The target is a GntR family transcriptional regulator from Clostridium pasteurianum, possibly just one domain of it: MLSFMIFDKSIPIYIQISEYIKSNIINGKLKSGEKLPSIRKLANELRVNINTVSRAYYELKLDEIIYVERKGLGYFVTSNNYIINKLKLDSLEKITEIFINNIINLRFSNDEIIYMVKQRMINNNSTIH

The starting design is a 63-residue minibinder: SLSEMSLKQLLEAVKDMSYDEAVKLTEEWVDAKLRANGVYSPEKREAAVAAVLANVDFLFKNR

Predicted complex (target, then binder):
Amino acid sequence: MLSFMIFDKSIPIYIQISEYIKSNIINGKLKSGEKLPSIRKLANELRVNINTVSRAYYELKLDEIIYVERKGLGYFVTSNNYIINKLKLDSLEKITEIFINNIINLRFSNDEIIYMVKQRMINNNSTIH
Amino acid sequence: SLSEMSLKQLLEAVKDMSYDEAVKLTEEWVDAKLRANGVYSPEKREAAVAAVLANVDFLFKNR
């Protein structure tokens, strides 16, 4: 999952860690209820300050994306499907806003985009979840 | 006005509607948004509607 990260210097490292964890929840690499690495273990693996990972986990906990299971047992991905689906919808909304802005500015072939979006909707409806 | 609504506001407005009502409002929102920006291409309208409806479909599937 987080074997080696190259951080963008223009963005605070704790934000990049939290966004990467959210991305892995959205794509299913981190499953509902799955235990996250300890703050110390992740800091060692990423070669970052413990406080940086602690802040990333704190932000994720504030948003209820992860939770603490009894003091000392660690951090876990939420089992609340409403929160997970909200993460997915927020991501889809952002991509869609970018797409609509690009359509307005005439940056894409109309016919190719229309066809690809329609094929994606059809395929999603036929896919077993 | 419709053209001033964000996509997030549109999705919030449709979450308690029937699917047919959500589709109708989506089309009206896209029409208002594109018209406000001088876009009248039927192909761009169809693409924008399809993209928004992907969000509506996900929202309705998971409510």
């Amino acid at each position: 999952m987080l074997s080696f990260m190259i951080f963008d210097k223009s963005i605070p490292i704790y934000i990049q860690i939290s966004e990467y964890i959210k991305s892995n929840i959205i794509n299913g690499k981190l499953k509902s209820g799955e235990k996250l690495p300890s703050i110390r273990k992740l800091a060692n693996e990423l070669r970052v300050n413990i406080n940086t990972v602690s802040r990333a986990y704190y932000e994720l906990k504030l948003d209820e994306i992860i939770y603490v299971e009894r003091k000392g047992l660690g951090y876990f991905v939420t089992s609340n499907n409403y929160i997970i689906n909200k993460l997915k919808l927020d991501s889809l909304e952002k991509i869609t806003e970018i797409f609509i802005n690009n359509i307005i500015n005439l940056r894409f072939s109309n016919d190719e985009i229309i066809y690809m979006v329609k094929q994606r909707m059809i395929n999603n409806n036929s896919t077993i979840h | 006005s419709l053209s001033e609504m964000s996509l997030k506001q549109l999705l919030e407005a449709v979450k308690d509607m029937s699917y047919d009502e959500a589709v109708k409002l989506t089309e009206e929102w896209v029409d208002a948004k594109l018209r406000a920006n001088g876009v009248y291409s039927p192909e761009k309208r169809e693409a924008a509607v399809a993209a928004v409806l992907a969000n509506v479909d996900f929202l309705f599937k998971n409510r």

The site is a helical stretch of the target, where greasy side chains such as Leu89, Leu92, Phe99, Ile100, Ile103 and Ile104 sit among polar ones such as Asn85, Glu93 and Thr96. The binder meets it with three helices. All structures and binding outcomes here are computed, not measured. Each round is compared with the parent, meaning the best design so far, and any residue numbered above 63 belongs to the target.

Round 1 is N62Y, near the end of binder helix 3, where Asn62 touches and hydrogen bonds to the target's Asn85. Swapping in tyrosine is predicted to leave binding about as strong, so the parent stays. The ring rests against Asn85 without the hydrogen bond, perhaps an even trade.

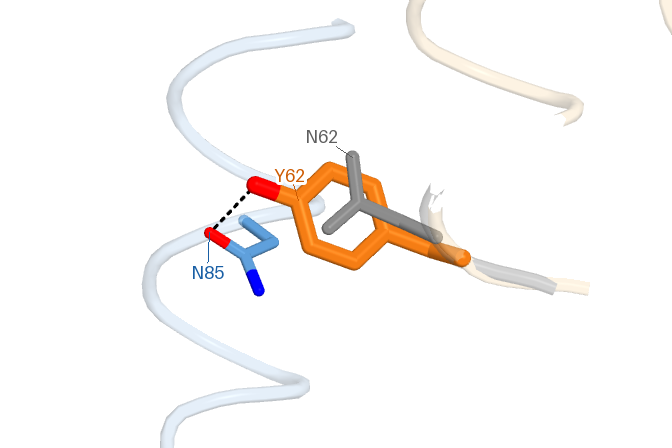
N62Y beside target Asn85, with the old binder laid onto the new pose, the old side chain gray, the new one orange and target residues blue. In every panel, a dashed line is a polar contact in that particular model; the description keeps to bonds found in a majority of the models.

Round 2 tries A54H in helix 3, where the alanine only grazes the target's Leu92. This variant's predicted binding is stronger, and it becomes the parent. His54 sits properly against Leu92, and the binder's Leu34 picks up Ile104. The ring probably fills space that a methyl group leaves empty.

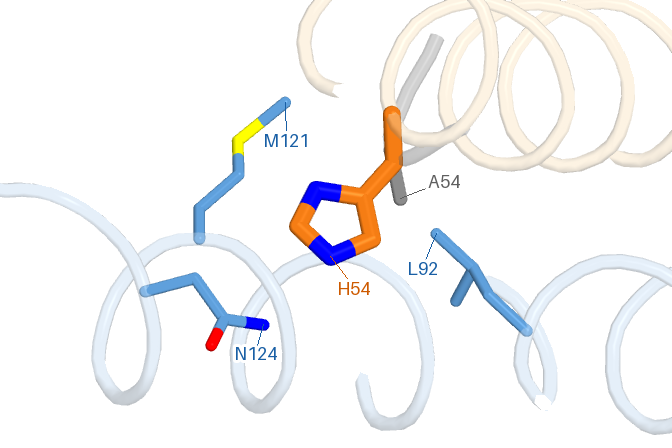
A54H with target Leu92, Met121 and Asn124.

Round 3 makes E43T at the other end of helix 3, where the glutamate lies against the target's Asn110 and Ile114. The computed effect is neutral, and the swap is not kept. The shorter threonine just brushes Ile113 and Ile114, which suggests that the glutamate's contacts contribute little.

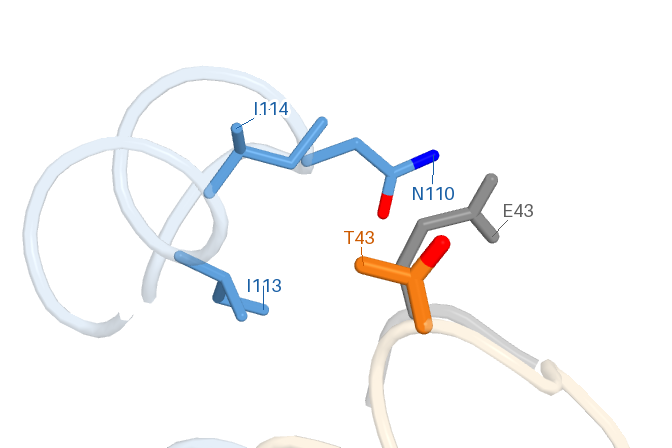
E43T with target Asn110, Ile113 and Ile114.

Round 4 is H54M, replacing the ring that rests on the target's Leu92. The prediction comes out unfavorable, so histidine stays. Methionine also reaches Leu92, while the binder's Glu43 loses Ile114. Touching Leu92 is apparently not the whole story, and histidine's flat shape or polarity may matter too.

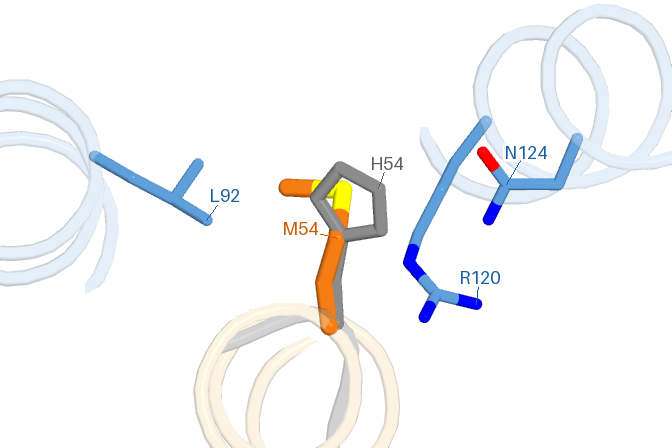
H54M with target Leu92, Arg120 and Asn124.

Round 5 combines W29Y, N37Y and E43I. In helix 2, Trp29 covers the target's Ile100 and Asn37 meets Ile104, while Glu43 touches Asn110 and Ile114. Together the swaps are expected to make a weaker binder, and all are dropped. The model cannot place this variant reliably, and the loss can't be pinned on any one swap.

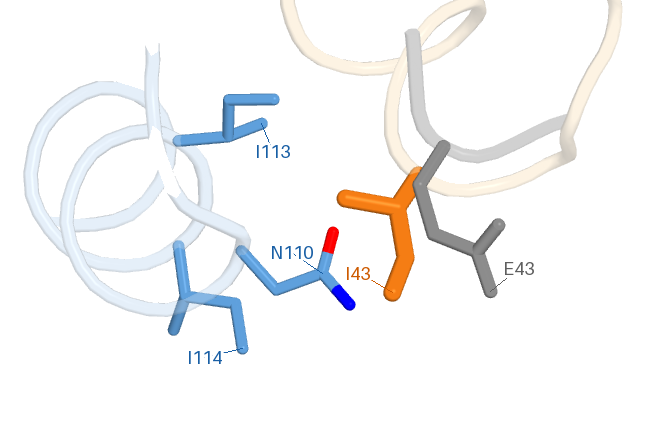
E43I with target Asn110, Ile113 and Ile114.

Round 6 tests N55E. Asn55, in helix 3, leans on the target's Leu92 and hydrogen bonds to both Thr96 and the backbone of Glu93. Predicted binding is far weaker than the parent's, so asparagine stays. No dependable pose emerges, but the chemistry suggests a reason: glutamate is longer, cannot donate a hydrogen bond, and brings negative charge close to Glu93.

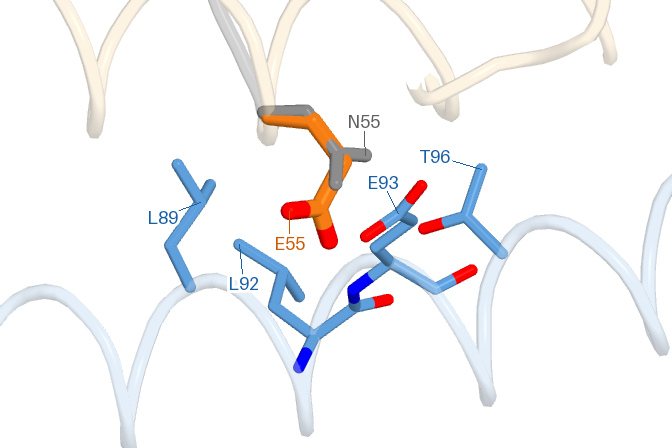
N55E laid onto the earlier design's pose, with target Leu89, Leu92, Glu93 and Thr96.

Round 7 is L34Y in helix 2, where the leucine contacts the target's Ile104. The effect is a reduction in predicted binding, and the parent is unchanged. The variant's placement is uncertain, so contacts can't explain the result. A bulky, rigid ring may simply fit poorly here.

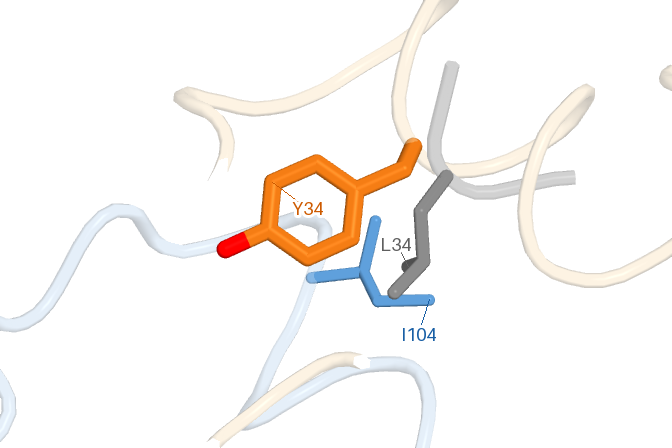
L34Y with target Ile104.

Round 8 brings together E43T, F58M and N62Y, all in helix 3. Beforehand, Glu43 touches the target's Asn110 and Ile114, Phe58 lies on Lys88 and Leu89, and Asn62 meets Asn85. The prediction is favorable, and all three go into the parent.

Thr43 now contacts Asn110 and Ile113, Met58 settles on Leu92, and Tyr62 spreads over Asn85, Lys88 and Leu89. Elsewhere in the binder, Ala51 meets Arg120, His54 hydrogen bonds to Asn124, and Leu59 reaches Leu89. Lys8 is no longer near the like-charged Lys86, though Leu34 loses Ile104. Tyrosine may be taking over the surface that phenylalanine vacates. E43T and N62Y were each neutral earlier, but F58M is never tested alone, so the credit belongs to the combination.

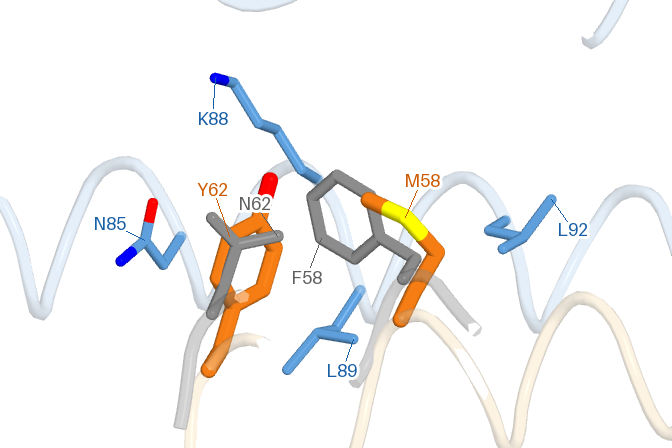
F58M and N62Y with target Asn85, Lys88, Leu89 and Leu92.

Round 9 moves to helix 1 with L7Q. The leucine lies across the target's Glu93, Thr96 and Glu97. Swapping in glutamine is predicted to leave a much weaker binder, so Leu7 stays. The model finds no convincing arrangement for the complex. Those neighbors are polar, but leucine probably uses the carbon-rich parts of their side chains, which an amide would suit poorly.

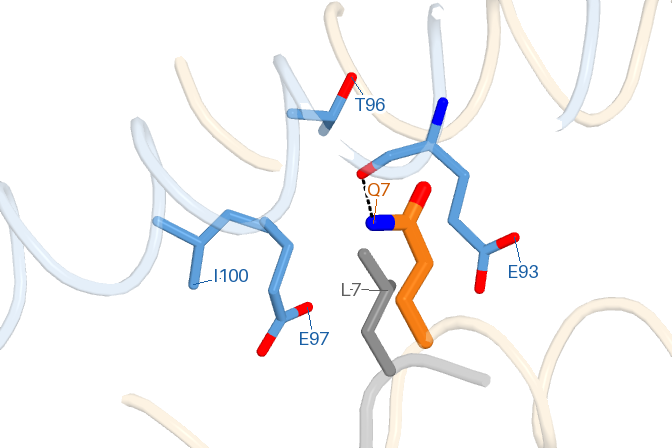
L7Q with target Glu93, Thr96, Glu97 and Ile100.

Round 10 combines N37L, A47M and N55Q. Asn37 touches the target's Ile104, Ala47 sits on Phe99, and Asn55 contacts Leu92 while bonding to Thr96 and the Glu93 backbone. This variant's computed binding is far below the parent's, and it is discarded. There is no trustworthy pose to inspect. Lengthening residue 55 is a suspect, given N55E, but either of the other swaps could be responsible.

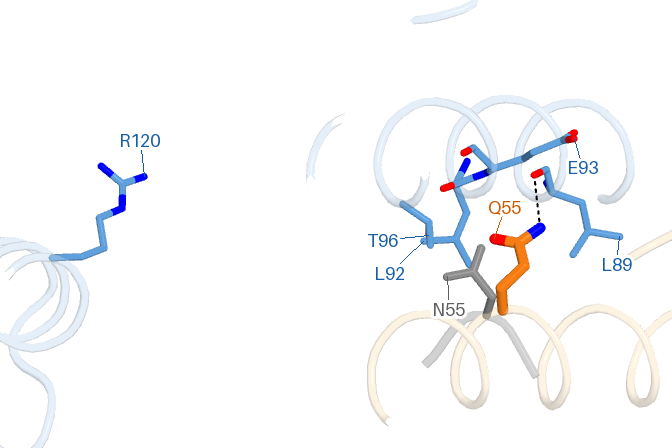
N55Q with target Leu89, Leu92, Glu93, Thr96 and Arg120.

Round 11 is A48L in helix 3, where the alanine hardly reaches the target's Ile100. The effect is an improvement in predicted binding, and the swap is carried forward. Leu48 nestles against Phe99, Ile100, Ile103 and Ile104. The likely gain comes from burying a hydrophobic patch that alanine is too short to cover.

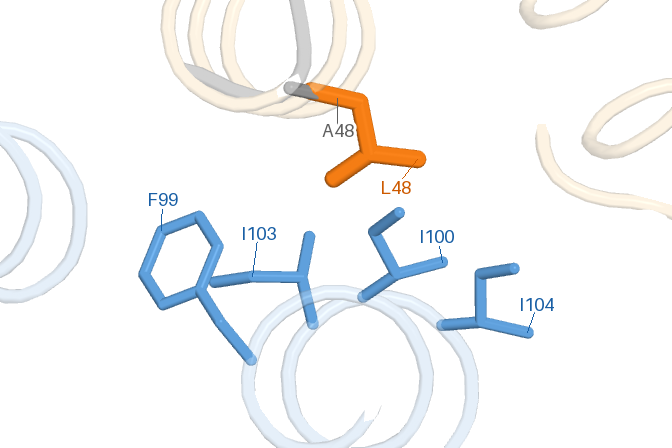
A48L with target Phe99, Ile100, Ile103 and Ile104.

Round 12 tries K44V in helix 3. The lysine runs along the target's Ile103 and Ile113 and hydrogen bonds to the Ile103 backbone. The prediction is strongly unfavorable, so lysine stays. Valine keeps only the side-on contact with Ile103, and the binder's Thr43, His54 and Tyr62 lose packing against Asn110, Asn124 and Lys88, respectively. Valine probably lacks both the reach and the polar tip this spot calls for.

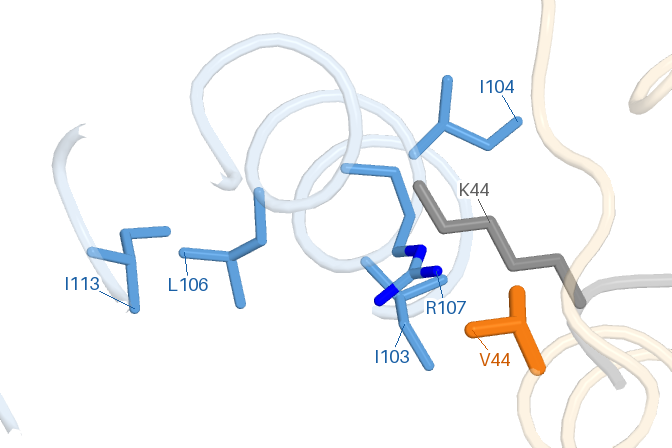
K44V with target Ile103, Ile104, Leu106, Arg107 and Ile113.

Round 13 is A47Q, at the alanine that sits against the target's Phe99. Putting in glutamine is expected to weaken binding, and the parent stands. Gln47 only skims Phe99 and Ile103, the binder's Thr43 and Lys44 both lose Ile113, and His54 no longer rests on Asn124. A longer, polar side chain may keep the helix from seating closely.

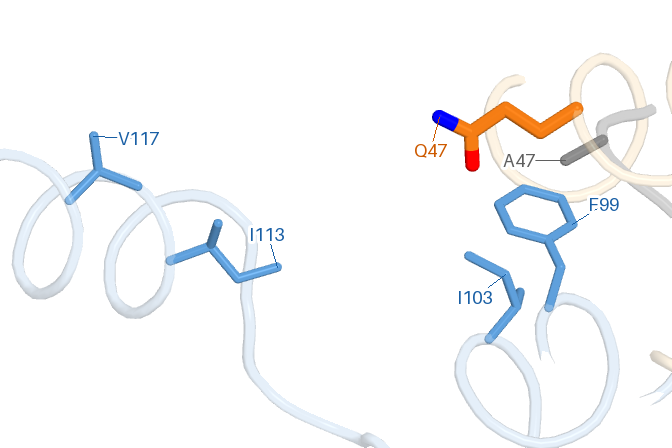
A47Q with target Phe99, Ile103, Ile113 and Val117.

Round 14 makes E46M in helix 3, where the glutamate has no consistent contact with the target. Predicted binding is stronger for this variant, which becomes the parent. Met46 reaches the target's Val117, and Val39 in the binder's loop gains Ile104. A flexible, nonpolar chain probably extends the buried surface where a carboxylate would prefer water.

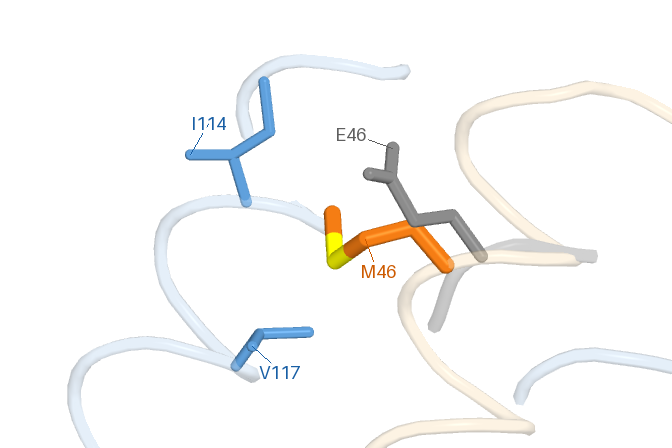
E46M with target Ile114 and Val117.

Round 15 tests A51N in helix 3, where the alanine is tucked against the target's Phe99 and Arg120. The effect is a large drop in predicted binding, so alanine stays. The model cannot settle on a binding position. Plausibly there is too little room for an amide, and burying one beside Phe99 would cost it its hydration.

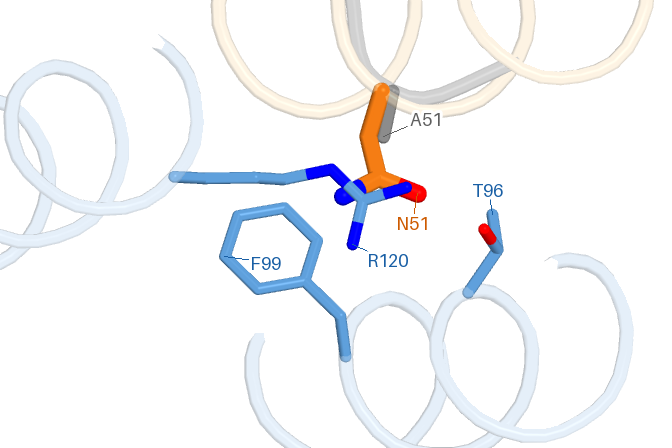
A51N laid onto the earlier design's pose, with target Thr96, Phe99 and Arg120.

Round 16 is K44Y, with the parent's lysine lying against the target's Ile103 and Ile113. The computed result is very unfavorable, and the swap is dropped. Tyr44 keeps both neighbors, adds Arg107 and Phe108, and hydrogen bonds to the Phe108 backbone, while the binder's Asn37 gains a backbone hydrogen bond with Arg107. However, Leu7 loses Ile100, Val39 loses Ile104 and Met46 loses Val117. The ring seems to gain its local contacts at the expense of the wider fit.

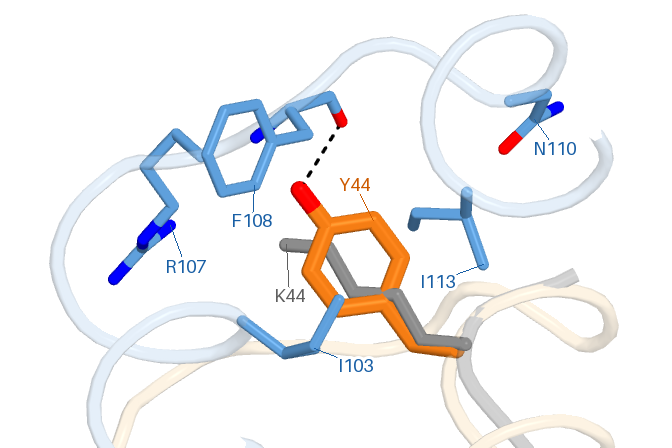
K44Y with target Ile103, Arg107, Phe108, Asn110 and Ile113.

Round 17 tries K44E, reversing the charge of that same lysine beside the target's Ile103 and Ile113. Swapping in glutamate is predicted to leave a far weaker binder, so lysine is retained. Glu44 still touches both isoleucines, but the binder shifts, with Leu7 losing Glu97 and Ile100, and Val39 losing Ile104. Taken with valine and tyrosine, this suggests a need for a long, slim chain with a positive tip.

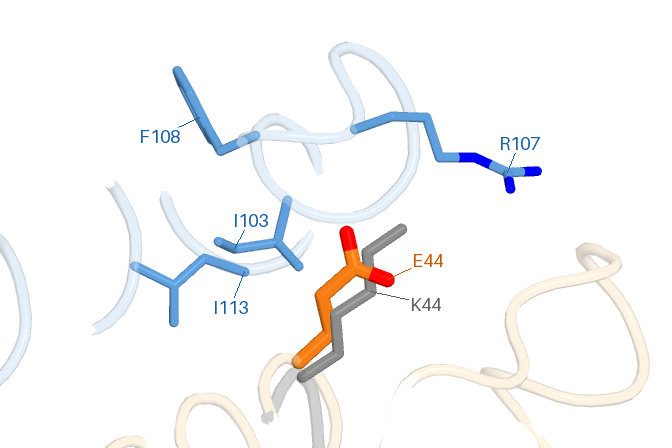
K44E with target Ile103, Arg107, Phe108 and Ile113.

The best design overall is the one from round 14, carrying E43T, E46M, A48L, A54H, F58M and N62Y. Its modelled interface is confident, and its predicted binding is far better than the starting design's.

Its sequence is: SLSEMSLKQLLEAVKDMSYDEAVKLTEEWVDAKLRANGVYSPTKRMALVAAVLHNVDMLFKYR

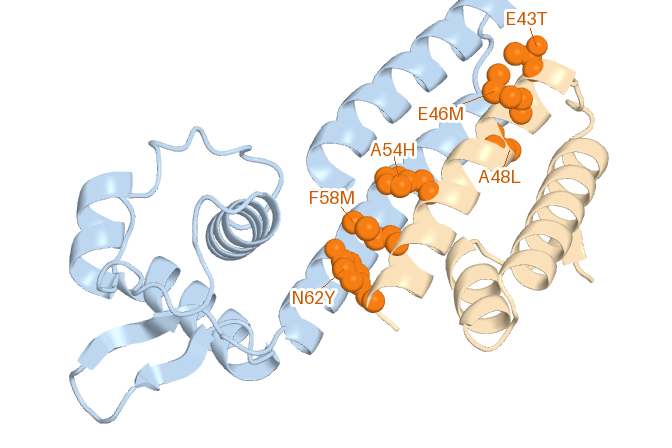
The whole final complex, with the target pale blue, the binder pale orange and side chains that differ from the start as orange spheres.

The predictions favor a binder that lays helix 3 closely along the target and reaches out to uncovered hydrophobic surface. That means leucine at binder position 48 for the patch around Phe99 and Ile100, methionine at 46 for Val117, and histidine at 54 between Leu92 and Asn124. Thr43, Met58 and Tyr62 are favored as a set. From the other helices, leucine is preferred over glutamine at 7 and over tyrosine at 34, while Trp29 and Asn37 cover Ile100 and Ile104 but are never tested singly.

The predictions also favor keeping small alanines at 47 and 51 against Phe99, a short asparagine at 55 to bond with Thr96 and the Glu93 backbone, and lysine at 44 along Ile103 and Ile113. They argue against larger polar side chains facing Phe99, negative charge at 44 or 55, and bulk that adds local contacts while the rest of the interface loosens.